Researcher: Which surface of regulator of microtubule dynamics protein 1 does this nanobody cover?

The target is: MGNPGTFKRSLLLSALSYLGFETYQVISQAAVVHATAKVEEILEQADYLYESGETEKLYQLLAQYKESEDAELLWRLARASRDVAQLSRTSEEEKKLLVYEALEYAKRALEKNESNFAAHKWYAICLSDVGDYEGIKVKIANAYIIKEHFEKAIDLNPKDATSIHLMGIWCYTFAEMPWYQRRIAEMLFASPPSSTYEEALVYFHRAEQGKTYLKLHNKKLAALWLTKARDYPAHTEEDKQVRRNRSS

The starting nanobody is: QVQLQESGGGLVQPGGSLRLSCAASGFTVGDADMSWVRQAPGEGREWVSYINRGEDFTYYADSVKGRFTIARDNVKNTLYLLMDSLKSDDTAVYYCARLGFDLYGIGSPNARDVWGQGTQVTVSS

Predicted structure:
Amino acid sequence: MGNPGTFKRSLLLSALSYLGFETYQVISQAAVVHATAKVEEILEQADYLYESGETEKLYQLLAQYKESEDAELLWRLARASRDVAQLSRTSEEEKKLLVYEALEYAKRALEKNESNFAAHKWYAICLSDVGDYEGIKVKIANAYIIKEHFEKAIDLNPKDATSIHLMGIWCYTFAEMPWYQRRIAEMLFASPPSSTYEEALVYFHRAEQGKTYLKLHNKKLAALWLTKARDYPAHTEEDKQVRRNRSS
Amino acid sequence: QVQLQESGGGLVQPGGSLRLSCAASGFTVGDADMSWVRQAPGEGREWVSYINRGEDFTYYADSVKGRFTIARDNVKNTLYLLMDSLKSDDTAVYYCARLGFDLYGIGSPNARDVWGQGTQVTVSS
Repeated sequence: MGNPGTFKRSLLLSALSYLGFETYQVISQAAVVHATAKVEEILEQADYLYESGETEKLYQLLAQYKESEDAELLWRLARASRDVAQLSRTSEEEKKLLVYEALEYAKRALEKNESNFAAHKWYAICLSDVGDYEGIKVKIANAYIIKEHFEKAIDLNPKDATSIHLMGIWCYTFAEMPWYQRRIAEMLFASPPSSTYEEALVYFHRAEQGKTYLKLHNKKLAALWLTKARDYPAHTEEDKQVRRNRSS
Repeated sequence: QVQLQESGGGLVQPGGSLRLSCAASGFTVGDADMSWVRQAPGEGREWVSYINRGEDFTYYADSVKGRFTIARDNVKNTLYLLMDSLKSDDTAVYYCARLGFDLYGIGSPNARDVWGQGTQVTVSS
């Protein structure tokens, strides 16, 4: 029945197949670890440049990875593209190209990780920025989309003061919307969102509660509802750049 | 400085025609959302017509549709309202506006609405 040599040869072939499979898994795991470490190194350098205010260097770094499928790289590239668009040296033609480019990076970041709160936040911000180049109907349709993504960013990170503040700005904008703009939009069959100053105030108050710096520094200053508000841990790279970019 | 100056108003008889002009300075008319709004004596402002940037779309209030035409001349940097078949209830001050639709609270130069000073149109027999 079983020849001892045949049995040994069969076990050897099974062992070699097993070793080959294990070797492939080890190589595949090592490649994943190496790729992850490289991405983390890039993000660390990007966050340093962002915190240092090196807008052009940050963009140059991240643009090398514009084909990345990593959501953390992509939303940072969207932010960097937007920051370059806002530089005084940037021509109006270049600015338009950069804000649409930023939107595409933010959209890709969201497609790669729908559970990333920053991807939702920066998609909404970039969608808002292209509004300077869009007609009223598109702007109003996008306003509903922007609201949904700010709400999702807050759901994913309820302590992100910037997302909460941006939702407050959204509410304030539609509470302030002039009557004639509403009539024009309605006659064009585009129903603008409605909001109130009271809704905006709730969001601004929530954002201020997330800012330990304001509570520690002066309660009177916190009551002034700083539109440039930043998270109390001012050492996070995103917090510094968000204040600089939104303080305009 | 961004400014709008309307002209071309006056007295016309019912059924008559009139062309309003809105000369723009400090920005390019073709790059902006532009509108005409009117205000009759003792009444609130009424939207009349809109043209989007790029001239892809024009829109009119039902009260003027088929009688009024909005147009612009990018060489002269001027917006027009061509008014035909005028009726007595078209009597109003007509304002030209550049609409900013400031969404999300940050004013770019293009984010605020800019208004002209108006031109009077009177339709009377």

Modeller: It covers a mostly helical face that mixes hydrophobic and charged side chains, reaching it largely through CDR3. All structures and binding effects here are computed, not measured. Numbering runs sequentially along each chain, without an antibody scheme.

Researcher: What happens with proline in place of the binder's Asp113?

Modeller: This CDR3 aspartate hydrogen-bonds to target Tyr180 and Gln181. The substitution is computed to be unfavorable, so the start remains the running best. No reliable pose emerges, but proline probably forfeits those bonds and constrains the loop.

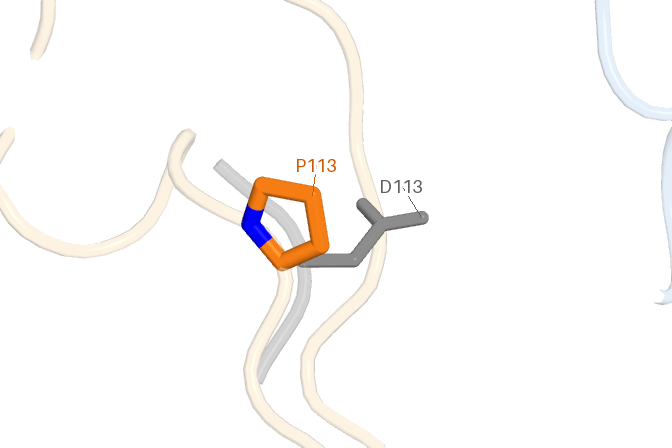
Proline in place of Asp113, with the old binder overlaid on the new pose, shows the old side chain gray and the new orange, with no target residue (blue elsewhere) near enough to draw. Only one of the repeated predictions is pictured each time, with dashes for its possible hydrogen bonds; the discussion ignores those that don't recur across predictions.

Researcher: And glutamine in place of Ile106?

Modeller: Ile106, in CDR3, has no consistent target contact. This is a predicted gain and becomes the running best. Glutamine hydrogen-bonds to target Ser128 and Asp129, suggesting that this polar patch rewards a partner for its oxygens. Binder Asp33 also gains a bond to the backbone of target Ile136.

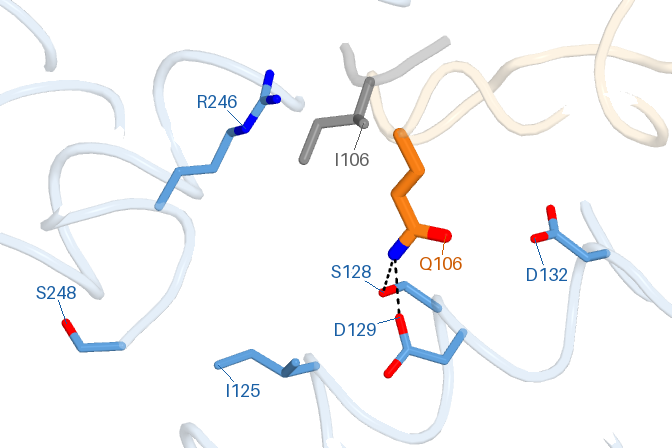
Glutamine in place of Ile106 is shown with target Ser128, Asp129 and Asp132.

Researcher: What about tryptophan in place of Phe57, with aspartate in place of Ala111?

Modeller: Phe57, in CDR2, has no lasting contact, while Ala111, in CDR3, grazes target Asp132 and Lys139. The prediction is essentially unchanged, and neither is kept. Tryptophan finds no partner either. The aspartate sits near the like charge of target Asp132, apparently at little net cost.

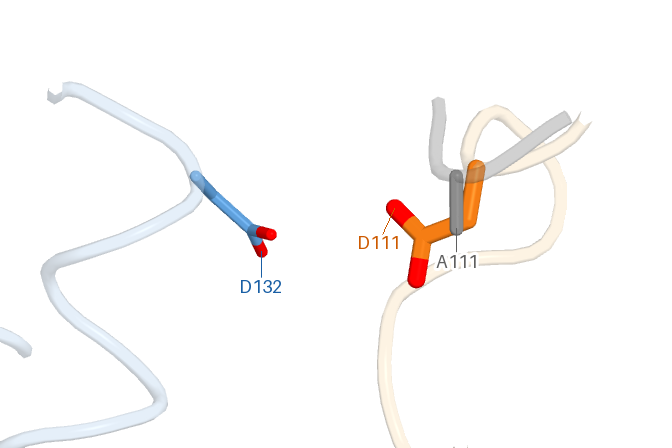
Aspartate in place of Ala111 appears beside target Asp132, with the old binder overlaid on the new pose.

Researcher: How do leucine in place of Asp33 and tyrosine in place of Arg53 fare?

Modeller: Both original residues hydrogen-bond to the target's backbone: Asp33, in CDR1, at Ile136, and Arg53, in CDR2, at Tyr133 and Glu134. The pair brings a large predicted loss and is dropped. There is no dependable pose. Losing those bonds may matter, but neither substitution can be blamed alone.

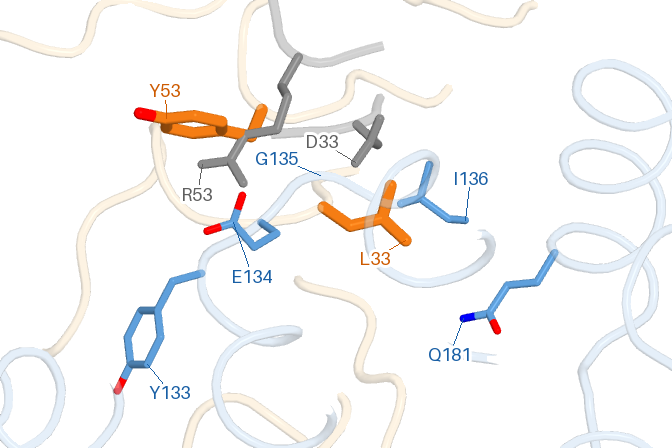
Leucine in place of Asp33 and tyrosine in place of Arg53 are shown with target Tyr133, Glu134, Gly135 and Ile136.

Researcher: And tyrosine in place of Ser108?

Modeller: This CDR3 serine hydrogen-bonds to target Asp132. Tyrosine is computed to be strongly unfavorable, so serine stays. The pose is uncertain; plausibly, the ring cannot fit where a small hydroxyl did.

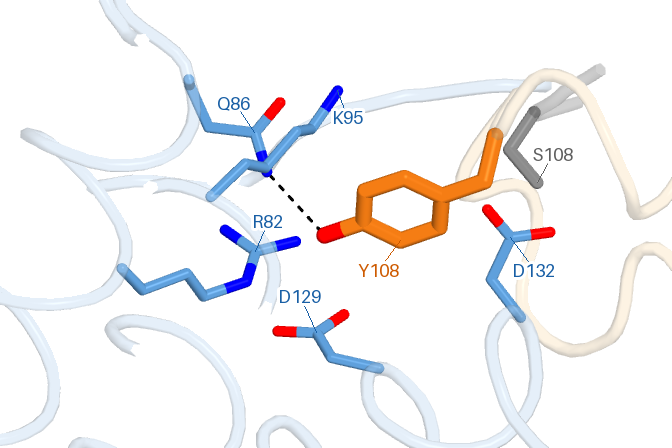
Tyrosine in place of Ser108 is shown with target Arg82, Asp129 and Asp132.

Researcher: What of glycine in place of Arg53, with aspartate in place of Gly105?

Modeller: Besides its backbone bonds, Arg53 rests against target Glu134 and Gly135. Gly105, in CDR3, brushes target Ile169 and Thr173. The trial is computed to be neutral, and the running best stands. The pose shifts, glycine makes no persistent contact, and the aspartate lies near the negative target Asp132. The rearrangement may offset these apparent costs.

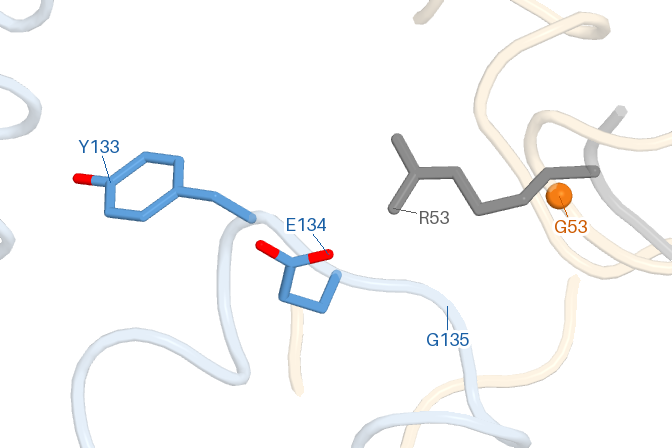
Glycine in place of Arg53 is shown with target Tyr133, Glu134 and Gly135.

Researcher: What does leucine in place of Tyr104 do?

Modeller: Tyr104, in CDR3, lies against target Ser128, Ala143 and Ile146 and bonds to the backbone of target Lys139. Leucine is computed to be favorable and is carried forward. It contacts target Ile125, Ser128 and Phe150, while binder Phe101 trades some contacts for target Thr173 and Phe174. A compact aliphatic side chain probably fits better among these helices.

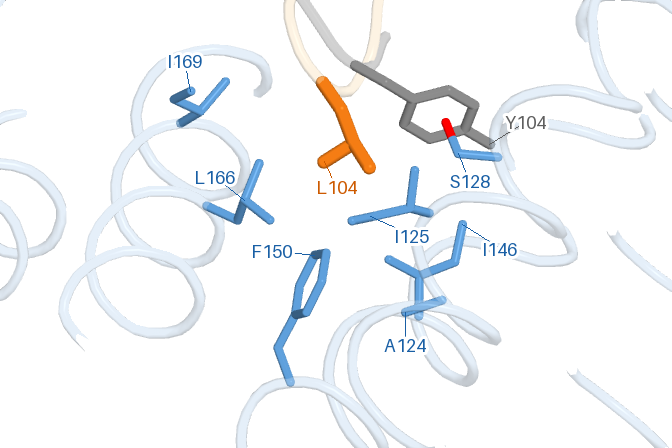
Leucine in place of Tyr104 is shown with target Ile125, Ser128, Ile146 and Phe150.

Researcher: And asparagine in place of Ser108?

Modeller: The serine still bonds to target Asp132. Predicted binding hardly moves, so serine is retained. Asparagine preserves that bond and rests against the same aspartate. Set beside tyrosine, this suggests that the position suits small polar residues.

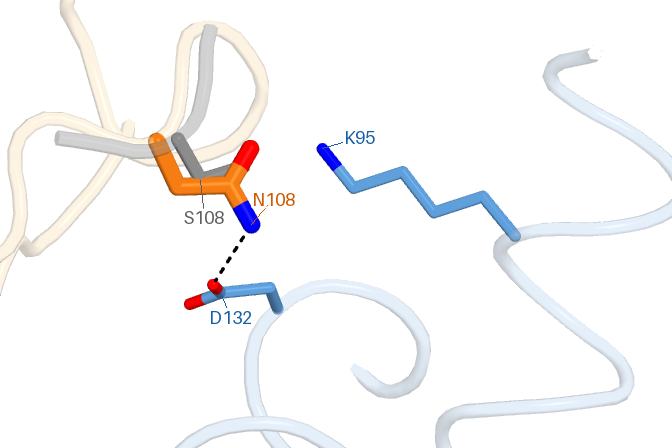
Asparagine in place of Ser108 is shown with target Lys95 and Asp132.

Researcher: How about serine in place of Arg53?

Modeller: Here arginine bonds to the backbone of target Tyr133 and touches target Glu134. The computed result is about level, and arginine stays. Serine only skims the target loop, while binder Asp56 gains a salt bridge to target Lys137. Arginine's contacts therefore seem replaceable.

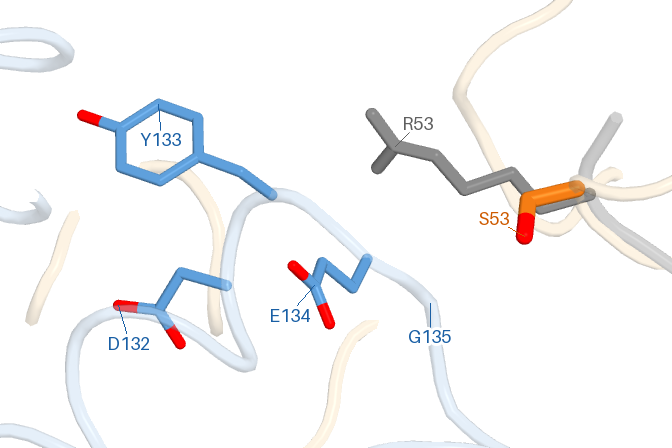
Serine in place of Arg53 is shown with target Tyr133, Glu134 and Gly135.

Researcher: What follows from histidine in place of Gln106?

Modeller: Glutamine now hydrogen-bonds to target Asp129. A predicted gain makes this variant the running best. Histidine both bonds to and lies against target Ser128 and Asp129, so its ring probably adds a snug fit to suitable polar chemistry. Binder Leu104 also reaches target Ile169, and the salt bridge from binder Asp56 appears.

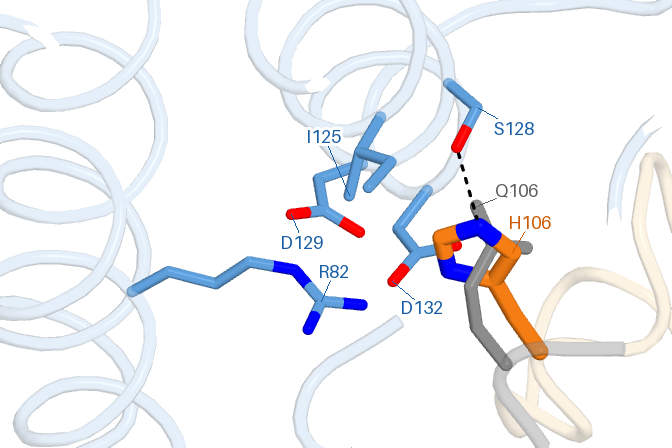
Histidine in place of Gln106 is shown with target Ser128, Asp129 and Asp132.

Researcher: And leucine in place of His106?

Modeller: That removes the ring engaging target Ser128 and Asp129. The result is a predicted loss, so histidine remains. Leucine merely grazes target Arg82, and binder Leu104 loses target Ile169 and Trp170. Like the original isoleucine, leucine has no hydrogen-bonding side chain, which likely explains why both trail the polar residues they are compared with.

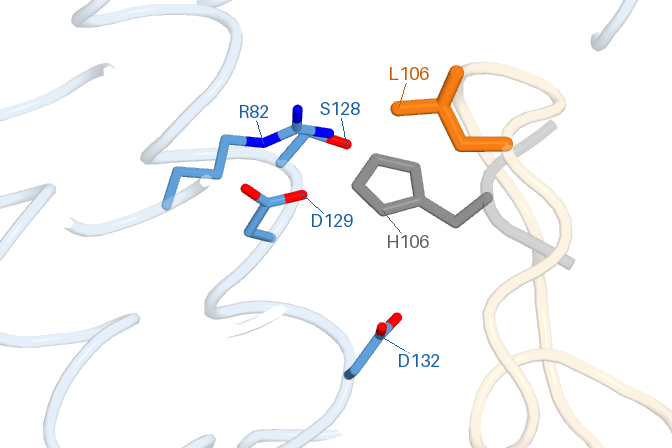
Leucine in place of His106 is shown with target Arg82, Ser128 and Asp129.

Researcher: What about isoleucine in place of Leu103, with histidine in place of Leu104?

Modeller: In CDR3, Leu103 touches target Ala143 and Phe174, while Leu104 meets target Ser128, Phe150, Ile169 and Trp170. Together the substitutions are computed to be highly unfavorable, and both leucines stay. Isoleucine contacts target Lys139 and Phe174; histidine contacts target Ser128 and Ile146. A polar ring may suit this hydrophobic pocket poorly, though the trial does not separate the two effects.

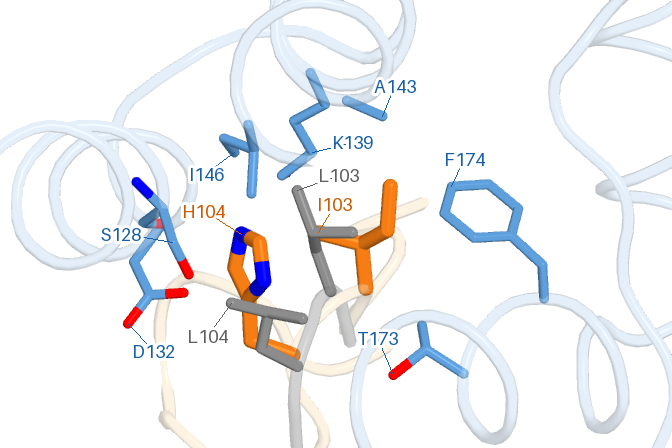
Isoleucine in place of Leu103 and histidine in place of Leu104 are shown with target Ser128, Lys139, Ile146 and Phe174.

Researcher: And phenylalanine in place of Arg53, with histidine in place of Phe101?

Modeller: Arg53 bonds to the backbone of target Tyr133. Phe101, in CDR3, nestles among target Lys139, Ile140, Thr173, Phe174, Met177 and Gln181. The predicted loss is large, leaving the running best unchanged. The new phenylalanine touches target Glu134 and Gly135 without arginine's bond. Histidine bonds to target Gln181 but lacks most of the old ring's packing. Since other replacements of Arg53 are tolerated, that packing is the likelier cause, though it is not isolated.

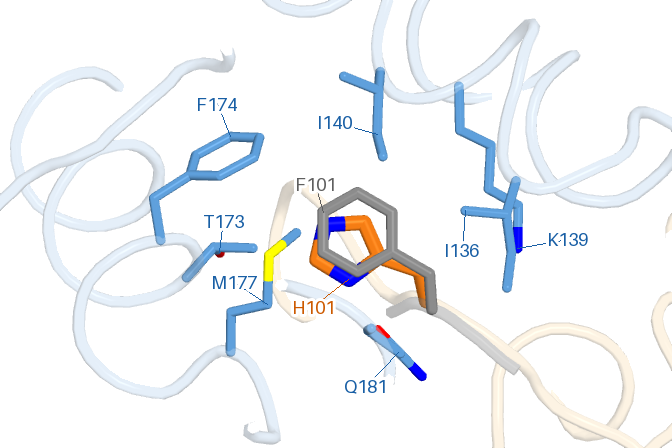
Histidine in place of Phe101 is shown with target Lys139, Ile140, Thr173, Phe174, Met177 and Gln181.

Researcher: How do aspartate in place of Phe57 and isoleucine in place of Leu99 fare?

Modeller: In the running best, Phe57 touches target Met187 and Leu188, and Leu99, in CDR3, touches target Tyr180. The pair is computed to be favorable, and both are kept. Aspartate has no stable contact, whereas isoleucine reaches target Tyr180 and Ile184. Binder framework residues Val37 and Arg45 also meet target Trp179. Closer packing along this helix may be responsible, but the credit belongs to the pair.

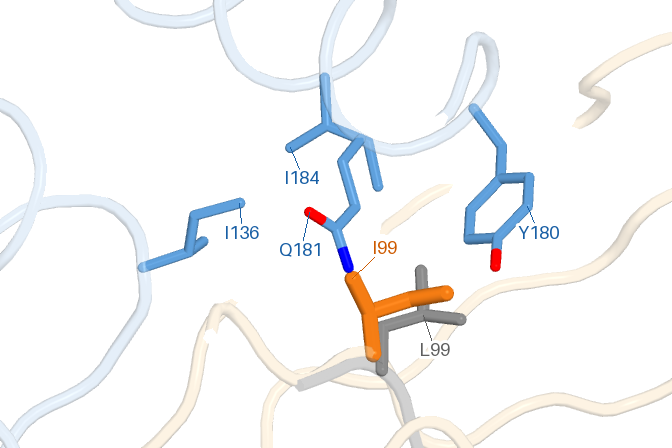
Isoleucine in place of Leu99 is shown with target Ile136, Tyr180, Gln181 and Ile184.

Researcher: Which design is best overall?

Modeller: The one carrying Asp57, Ile99, Leu104 and His106, a large predicted gain over the start, with a confidently modelled interface.

Its sequence is: QVQLQESGGGLVQPGGSLRLSCAASGFTVGDADMSWVRQAPGEGREWVSYINRGEDDTYYADSVKGRFTIARDNVKNTLYLLMDSLKSDDTAVYYCARIGFDLLGHGSPNARDVWGQGTQVTVSS

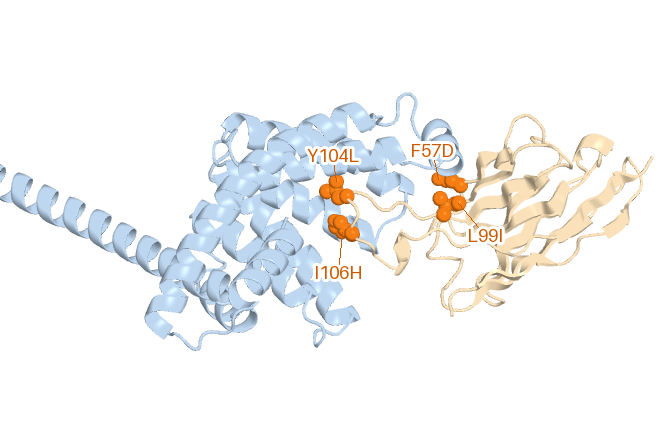
The whole final complex shows the target pale blue, the binder pale orange, and side chains differing from the start as orange spheres.

Researcher: What does this target want from a binder?

Modeller: The predictions favor a CDR3 with a hydrophobic center and polar edges. Binder Phe101 and Leu103 cover the area around target Phe174, and a compact aliphatic residue at binder position 104 reaches target Phe150 and Ile169. Binder Ile99 and framework Trp47 cover the helix bearing target Ile184.

At the edges, they favor a hydrogen-bonding residue at binder position 106, preferably histidine, facing target Ser128 and its acidic neighbors. Position 108 suits a small polar residue beside target Asp132, and position 113 an aspartate bonding to target Tyr180 and Gln181. Binder position 53 appears more forgiving.

They disfavor aliphatic residues at binder position 106, tyrosine at 108 and proline at 113. On the weaker evidence of paired substitutions, they also argue against leucine at 33 and histidine at 101 or 104.